# Side-chain replacements in a minibinder against a DUF3047 protein

The target is a DUF3047 domain-containing protein from Gammaproteobacteria. The site lies across several beta strands and their neighbouring loops, and mixes aromatic, aliphatic and charged side chains.

Target sequence: MTVILSIPAILPTTALAQTPTSFDPATIIGWERHSFSGETGYTLSQRNAHRGVRAECDEGSASGLVYREGIDLTRTPIIEWRWRIVEPISRGTPRQKSGDDYAARLYAVDEHPILRWRTRAMNYVSTTQAGVGDHWSNAYADQATMVAVDGSDEGAGWRTHRRNLREDFARFHDRDITEIDTLAIMTDCDDTDDRAEAIYGTIRLLGE

The binder is a helical miniprotein of 67 residues, starting from this sequence: MSKRNKELVKLFKEFLKENGMSMGDFFMIFIMVDEDDGSFEEYLSPKLLKKFVKFLKKKGKEHLINQ

Computed backbone of the complex, before any changes:
Amino acid sequence: MTVILSIPAILPTTALAQTPTSFDPATIIGWERHSFSGETGYTLSQRNAHRGVRAECDEGSASGLVYREGIDLTRTPIIEWRWRIVEPISRGTPRQKSGDDYAARLYAVDEHPILRWRTRAMNYVSTTQAGVGDHWSNAYADQATMVAVDGSDEGAGWRTHRRNLREDFARFHDRDITEIDTLAIMTDCDDTDDRAEAIYGTIRLLGE
Amino acid sequence: MSKRNKELVKLFKEFLKENGMSMGDFFMIFIMVDEDDGSFEEYLSPKLLKKFVKFLKKKGKEHLINQ
């Protein structure tokens, strides 16, 4: 059974689309592609252990799939998602991380309405170079905070993650937000000659 | 995106590479500049802009940025 997520023409009075509370892989694969280095391979996979959006990076690429519409957080501040790291970023030993490439990354962006440089992002990453729960910002920019949500074990199964976006933006960016403006996934390998592969599952916005 | 912004984005990618920084950490900037009419430097925090301007001066390209 194919379920088509459609929001338009049935909205009663304002005619504006409601933001979905769920993005399944068939929806995510249709998100806008953005690339600044090569092309990561994003495909829809239906194989048992690899059901989802399969991301393959092996030619030094950095590109993502981007949903750029407002997502209301006032009633659904929790983002829940799952991924499976099929091949982590690693060189030599399986648990080493090289550079800032990540086999899986979920991006949530709060744009500033006037001062563009005050845009802030949460970056939930899979990494071998930090402990789960560790956080950091890029050395040159405090515009994005990375949070390690899982590590390091190659071949680990599907993992489900939950974060309260309102709490995280308040904690890491001193912002009381009611909306994010952009959601994205990215698998990148542009700083290494390693290969990365991840499968992204459904992303959901939930109540507390 | 303007011709000026396209050149600045190219130079910014070179800047990131020379400093060993992942482009993925700056992905939100690339998304915003690609879809907006703002000048590229408006998307950079003051700290980041200061470092990028220093790089532009080294490359003889500071004329692209209105300081």

All structures and outcomes here come from computation, and none from measurement. Each mutant is made from the best design so far, the incumbent, and compared with it.

1. What does F27S do to helix 2? The binder's Phe27 lies against the target's His34, Phe36, Gly64, Val66, Tyr107 and Met186. Result: the mutant is level with the incumbent in silico and is not kept. Ser27 still touches target Phe36 and Met186 and forms hydrogen bonds to Arg105 and Tyr107, while the binder's Asp25 loses its salt bridge to target Arg105. The new polar contacts may offset the lost packing.

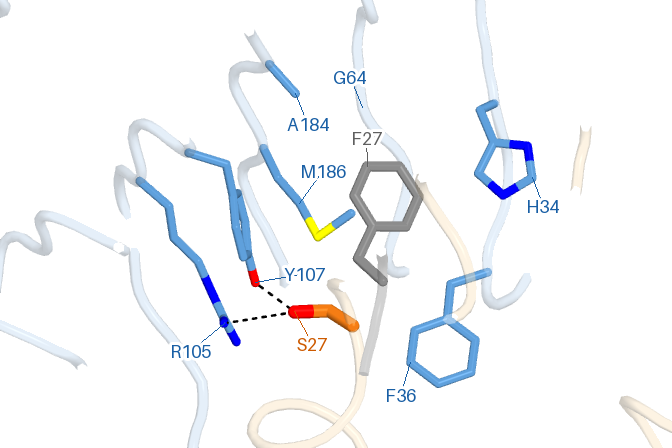
F27S, with the old side chain gray, the new one orange, and target residues including Phe36, Arg105 and Tyr107 blue. Dashes in these pictures mark polar contacts in a single prediction; the description keeps to bonds found in a majority of the models.

2. How do N19H and L48I fare together? Binder residues Asn19 in helix 1 and Leu48 in helix 3 both touch the target's Tyr140, and Asn19 also hydrogen-bonds to it. Result: predicted stability is about the same, and the incumbent stays. His19 only grazes the tyrosine, whereas Ile48 maintains hydrophobic contact. New interactions elsewhere, including a salt bridge from binder Asp36 to target Arg68, may make up for the missing hydrogen bond.

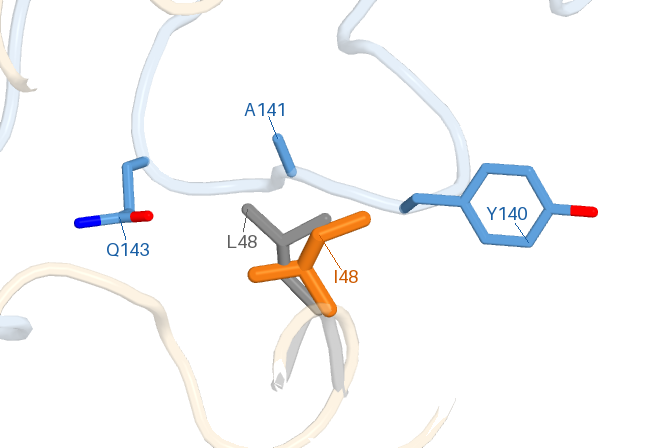
L48I beside target Tyr140, Ala141 and Gln143.

3. What follows from K47L? The binder's Lys47, in helix 3, donates a hydrogen bond to the backbone of target Ala139. Result: the computed outcome is a tie, so lysine remains. Leucine's side chain cannot make that bond and merely brushes target Tyr140, which suggests that the bond contributes little.

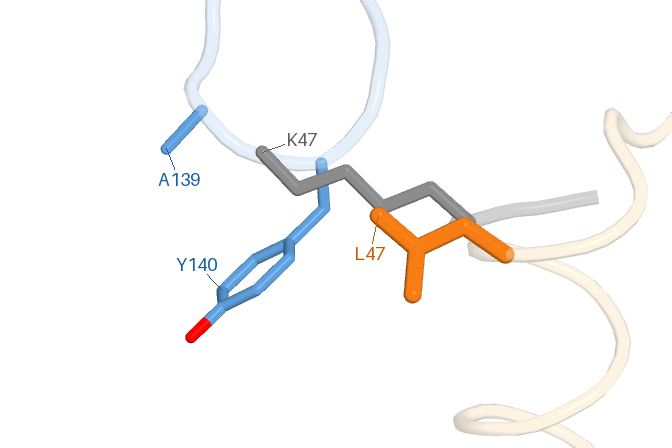
K47L near target Ala139 and Tyr140.

4. What happens when K13N is paired with L48M? The binder's Lys13, in helix 1, rests on target Phe36 and hydrogen-bonds to its backbone, while Leu48 touches target Tyr140. Result: the pair is predicted to destabilize the complex and is dropped. Met48 still meets the tyrosine, but Asn13 has no lasting target contact, and binder Gly24 and Asp25 lose their bonds to target Arg105. Losing the lysine's reach is a plausible cause, though neither replacement is tested alone.

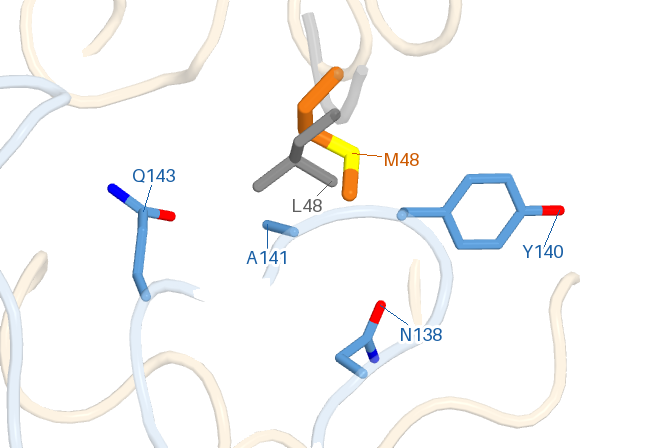
L48M with target Asn138, Tyr140, Ala141 and Gln143.

5. How does the complex respond to S45L? The binder's Ser45, in the loop before helix 3, touches target Gln143 and bonds to it through its own backbone. Result: this mutant underperforms badly in silico and is discarded. No reliable bound arrangement emerges, so there are no new contacts to inspect. One possibility is that leucine is too bulky for the space between this loop and the target.

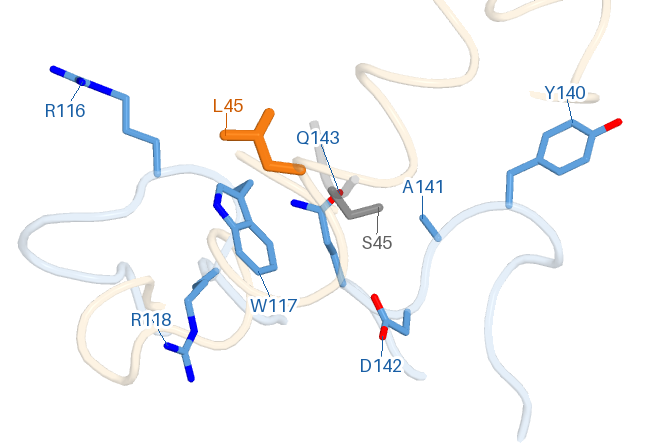
S45L laid onto the earlier design's pose, near target Trp117, Tyr140 and Gln143.

6. What do E35S and S45G do in combination? The binder's Glu35, at the end of helix 2, forms a salt bridge with target Arg68, and Ser45 contacts target Gln143. Result: the mutant is predicted to stabilize the complex and becomes the incumbent, carrying both replacements forward. Ser35 hydrogen-bonds to the arginine, while Gly45 only skims target Trp117 and Gln143. Binder Leu16 gains contact with target Phe36, and binder Met23 with target Asp190. Smaller residues may let the binder settle more closely, but the credit cannot be divided between them.

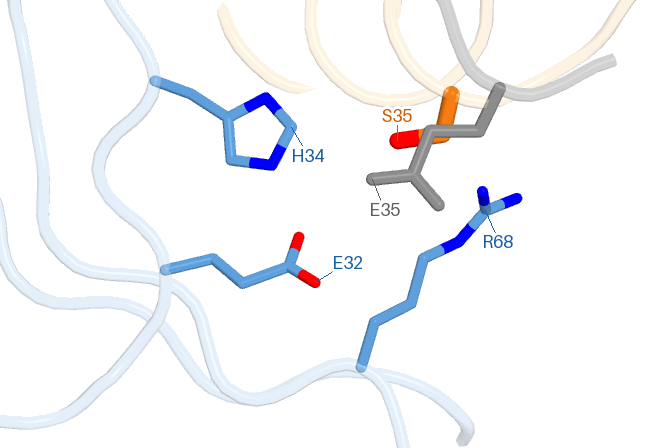
E35S beside target Glu32, His34 and Arg68.

7. What is the effect of E42F? The binder's loop residue Glu42 makes a salt bridge with target Arg116 and a backbone-to-backbone hydrogen bond with target Trp117. Result: the prediction hardly moves, and the incumbent is retained. Phe42 has only faint contact with either residue. The binder's Asp36 picks up a salt bridge to target Arg116, so a nearby carboxylate may be covering for the one removed.

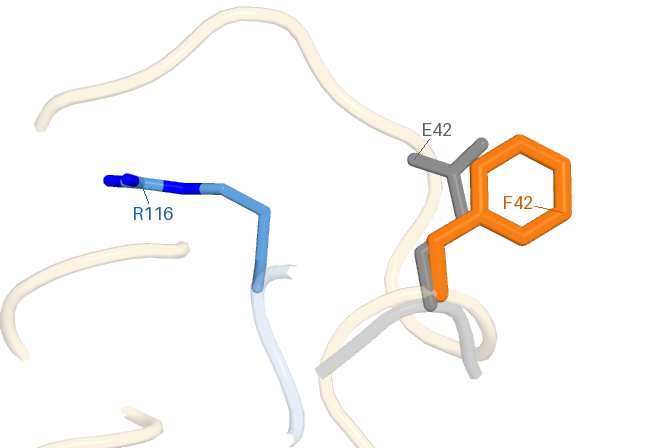
E42F next to target Arg116.

8. What does G45F do to the same loop? The binder's Gly45 has only marginal contact with target Trp117 and Gln143. Result: strong destabilization is predicted, and glycine stays. As with leucine, the binder cannot be placed with confidence. Serine and glycine are both accommodated here and the two large hydrophobic residues are not, which points to limited room or a loop shape that needs a small residue.

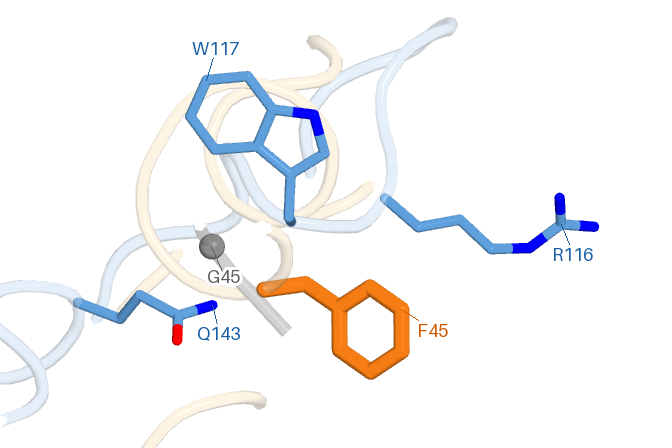
G45F laid onto the earlier design's pose, with target Arg116, Trp117 and Gln143.

9. How does helix 2 take D25Y and F26Y? The binder's Asp25 forms a salt bridge with target Arg105, bonds to Asn138 and touches Met146, while its neighbour Phe26 lies on target Asn138 and Ala141. Result: the mutant underperforms in silico and is set aside. Tyr25 spreads over a wider patch, hydrogen-bonding to target Trp136 and the backbone of Pro94, and Tyr26 retains only target Ala141. The added surface may not repay the lost charge pair, although either replacement could be responsible.

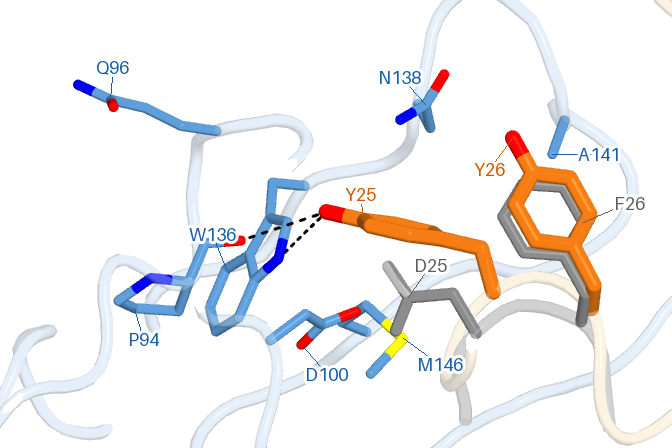
D25Y and F26Y among target Pro94, Trp136, Asn138 and Ala141.

10. What comes of M23K with D34E? Near opposite ends of helix 2, binder Met23 touches target Phe36 and Asp190, and binder Asp34 hydrogen-bonds to target His34. Result: the replacements are predicted to destabilize the complex, so neither is kept. Lys23 gains salt bridges to target Asp190 and Asp191, and Glu34 preserves the histidine bond, but some packing is lost elsewhere. The local contacts do not explain the decline, though taking a lysine out of water can cost more than its salt bridges return.

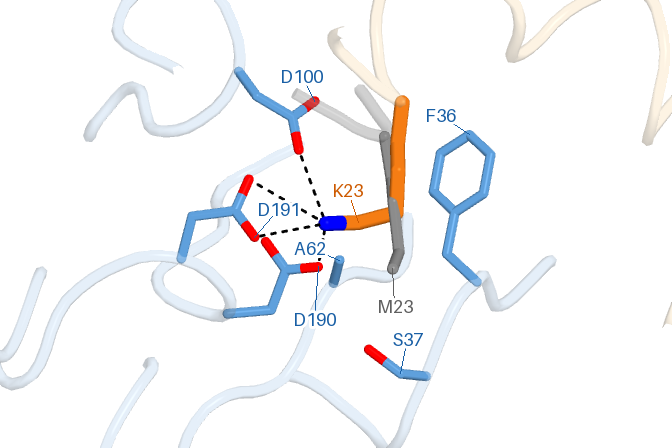
M23K near target Phe36, Asp190 and Asp191.

11. Where does M21W lead? The binder's Met21, in the loop between helices 1 and 2, touches target Tyr140. Result: the mutant outperforms the incumbent in silico and takes its place. Trp21 covers both Asn138 and Tyr140 of the target, and the adjacent binder Ser22 gains hydrogen bonds to target Asp101 and Arg105. Binder Phe15 and Asn19 lose contact with the tyrosine. The broad indole ring probably takes over their packing and may help position the loop.

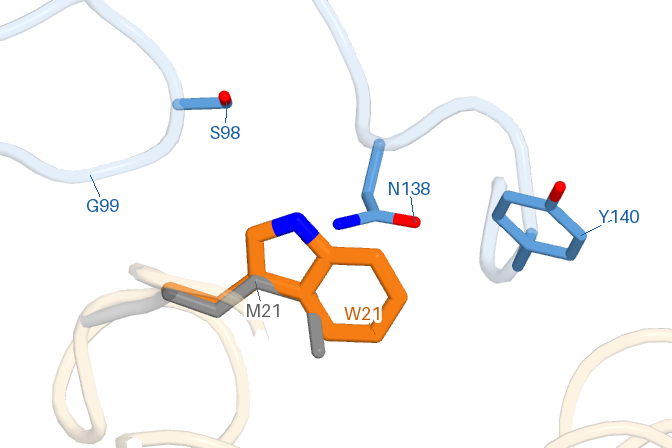
M21W with target Ser98, Gly99, Asn138 and Tyr140.

12. How does F27V compare? The binder's Phe27 still spans the target's strands, touching His34, Phe36, Gly64, Val66, Tyr107 and Met186. Result: valine underperforms by a wide margin in silico and is not adopted. Val27 reaches only target Phe36, Tyr107 and Met186, and binder Ser22 and Asp25 lose their bonds to target Arg105. Size alone is an unlikely explanation, given the tie with serine in an earlier incumbent. Valine may suffer because it gives up packing without offering serine's hydrogen bonds.

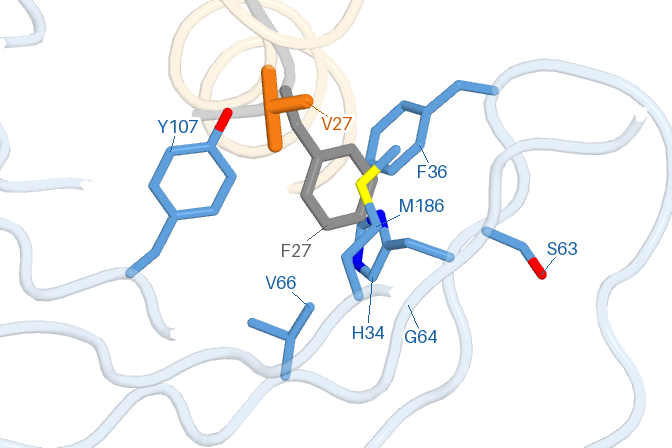
F27V among target His34, Phe36, Val66, Tyr107 and Met186.

13. What do L44Q and P46A do where helix 3 begins? The binder's Leu44 lightly touches target Trp117, and Pro46 sits against the same ring. Result: the pair is predicted to destabilize the complex severely, leaving the incumbent in place. The mutant has no dependable docked structure. Proline may both cover the tryptophan and shape the start of the helix, and leucine may support the loop, but their effects cannot be separated.

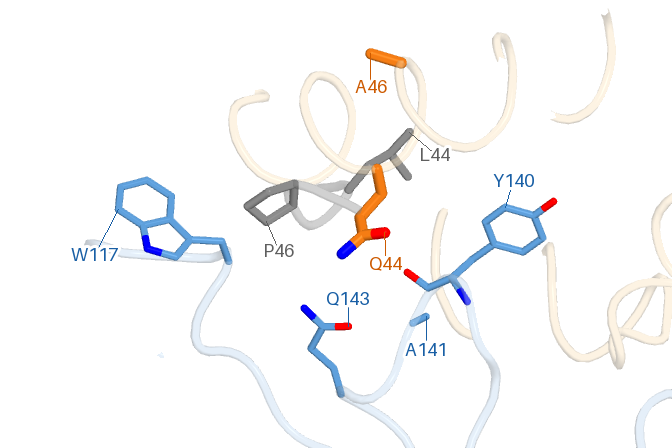
L44Q and P46A near target Trp117, Tyr140, Ala141 and Gln143.

14. What happens with I31Q? The binder's Ile31, in helix 2, makes a hydrophobic contact with target Val66. Result: mutant and incumbent are about even in silico, so isoleucine stays. Gln31 keeps that contact, reaches target His34 and hydrogen-bonds to target Tyr107, which loses its bond to the backbone of binder Gly24. This looks like an exchange of interactions with little net gain.

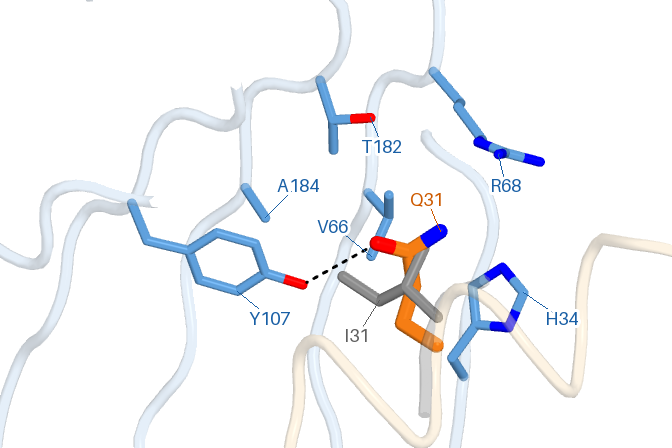
I31Q beside target His34, Val66 and Tyr107.

15. How do L16Y and D36R play out? Binder Leu16, in helix 1, touches target Phe36, and binder Asp36, in the loop after helix 2, pairs with target Arg68. Result: a large destabilization is predicted, and the mutant is dropped. Tyr16 still meets the phenylalanine. Arg36 finds a salt bridge with target Glu111 but sits close to target Arg68 and Arg116. Repulsion between positive charges is a likely cause, though the larger residue at position 16 may contribute.

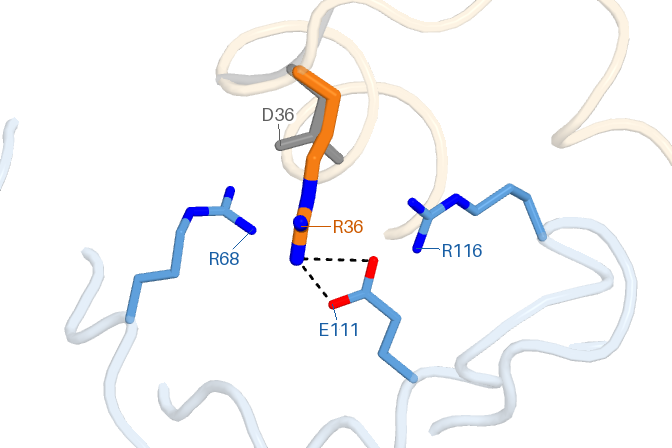
D36R with target Arg68, Glu111 and Arg116.

16. What is the joint effect of D34T and E42L? Binder Asp34 hydrogen-bonds to target His34, while binder Glu42 pairs with target Arg116 and shares a backbone bond with Trp117. Result: the mutant underperforms heavily in silico and is not carried forward. Thr34 touches the histidine without bonding to it, and Leu42 keeps only the backbone bond. Since E42F loses the same salt bridge without penalty in an earlier incumbent, the cause may lie at position 34 or in the combination.

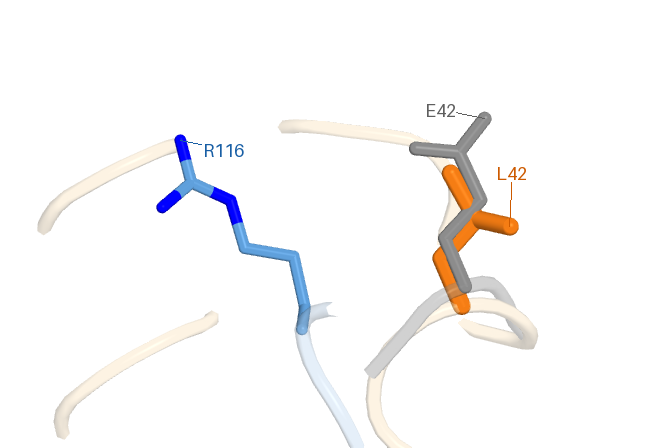
E42L next to target Arg116.

The best design overall is mutant 11, which carries M21W, E35S and S45G. It far outperforms the starting design in silico, and its interface is predicted with confidence.

Final sequence: MSKRNKELVKLFKEFLKENGWSMGDFFMIFIMVDSDDGSFEEYLGPKLLKKFVKFLKKKGKEHLINQ

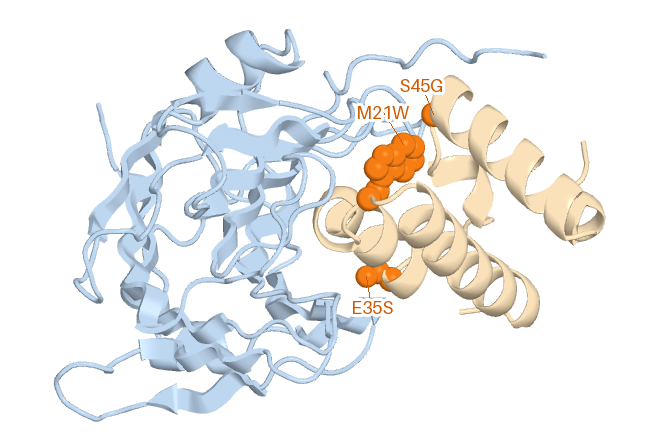
The whole final complex, with the target pale blue, the binder pale orange, and the M21W, E35S and S45G changes as orange spheres.

What does this target want from a binder? The predictions favor a helix laid across its strands, with binder Met23, Phe27, Met28 and Phe30 supplying hydrophobic contact and Asp25 pairing with target Arg105. Position 27 accepts phenylalanine or, in the starting design, a hydrogen-bonding serine. A broad aromatic residue at position 21 suits target Asn138 and Tyr140, with binder Ser22 making hydrogen bonds alongside.

At the other end of the helix, the favored design offers Asp34 to target His34, and Ser35 plus an acidic loop to target Arg68 and Arg116. It keeps position 45 small and rests Pro46 on target Trp117. Positions 31, 42 and 47 each tolerate the single replacement tried. The predictions argue against bulk at 45 and valine at 27. Less directly, because the evidence comes from paired replacements, they also discourage positive charge at 23 or 36 and giving up the binder's Lys13, Asp25, Asp34, Leu44 or Pro46.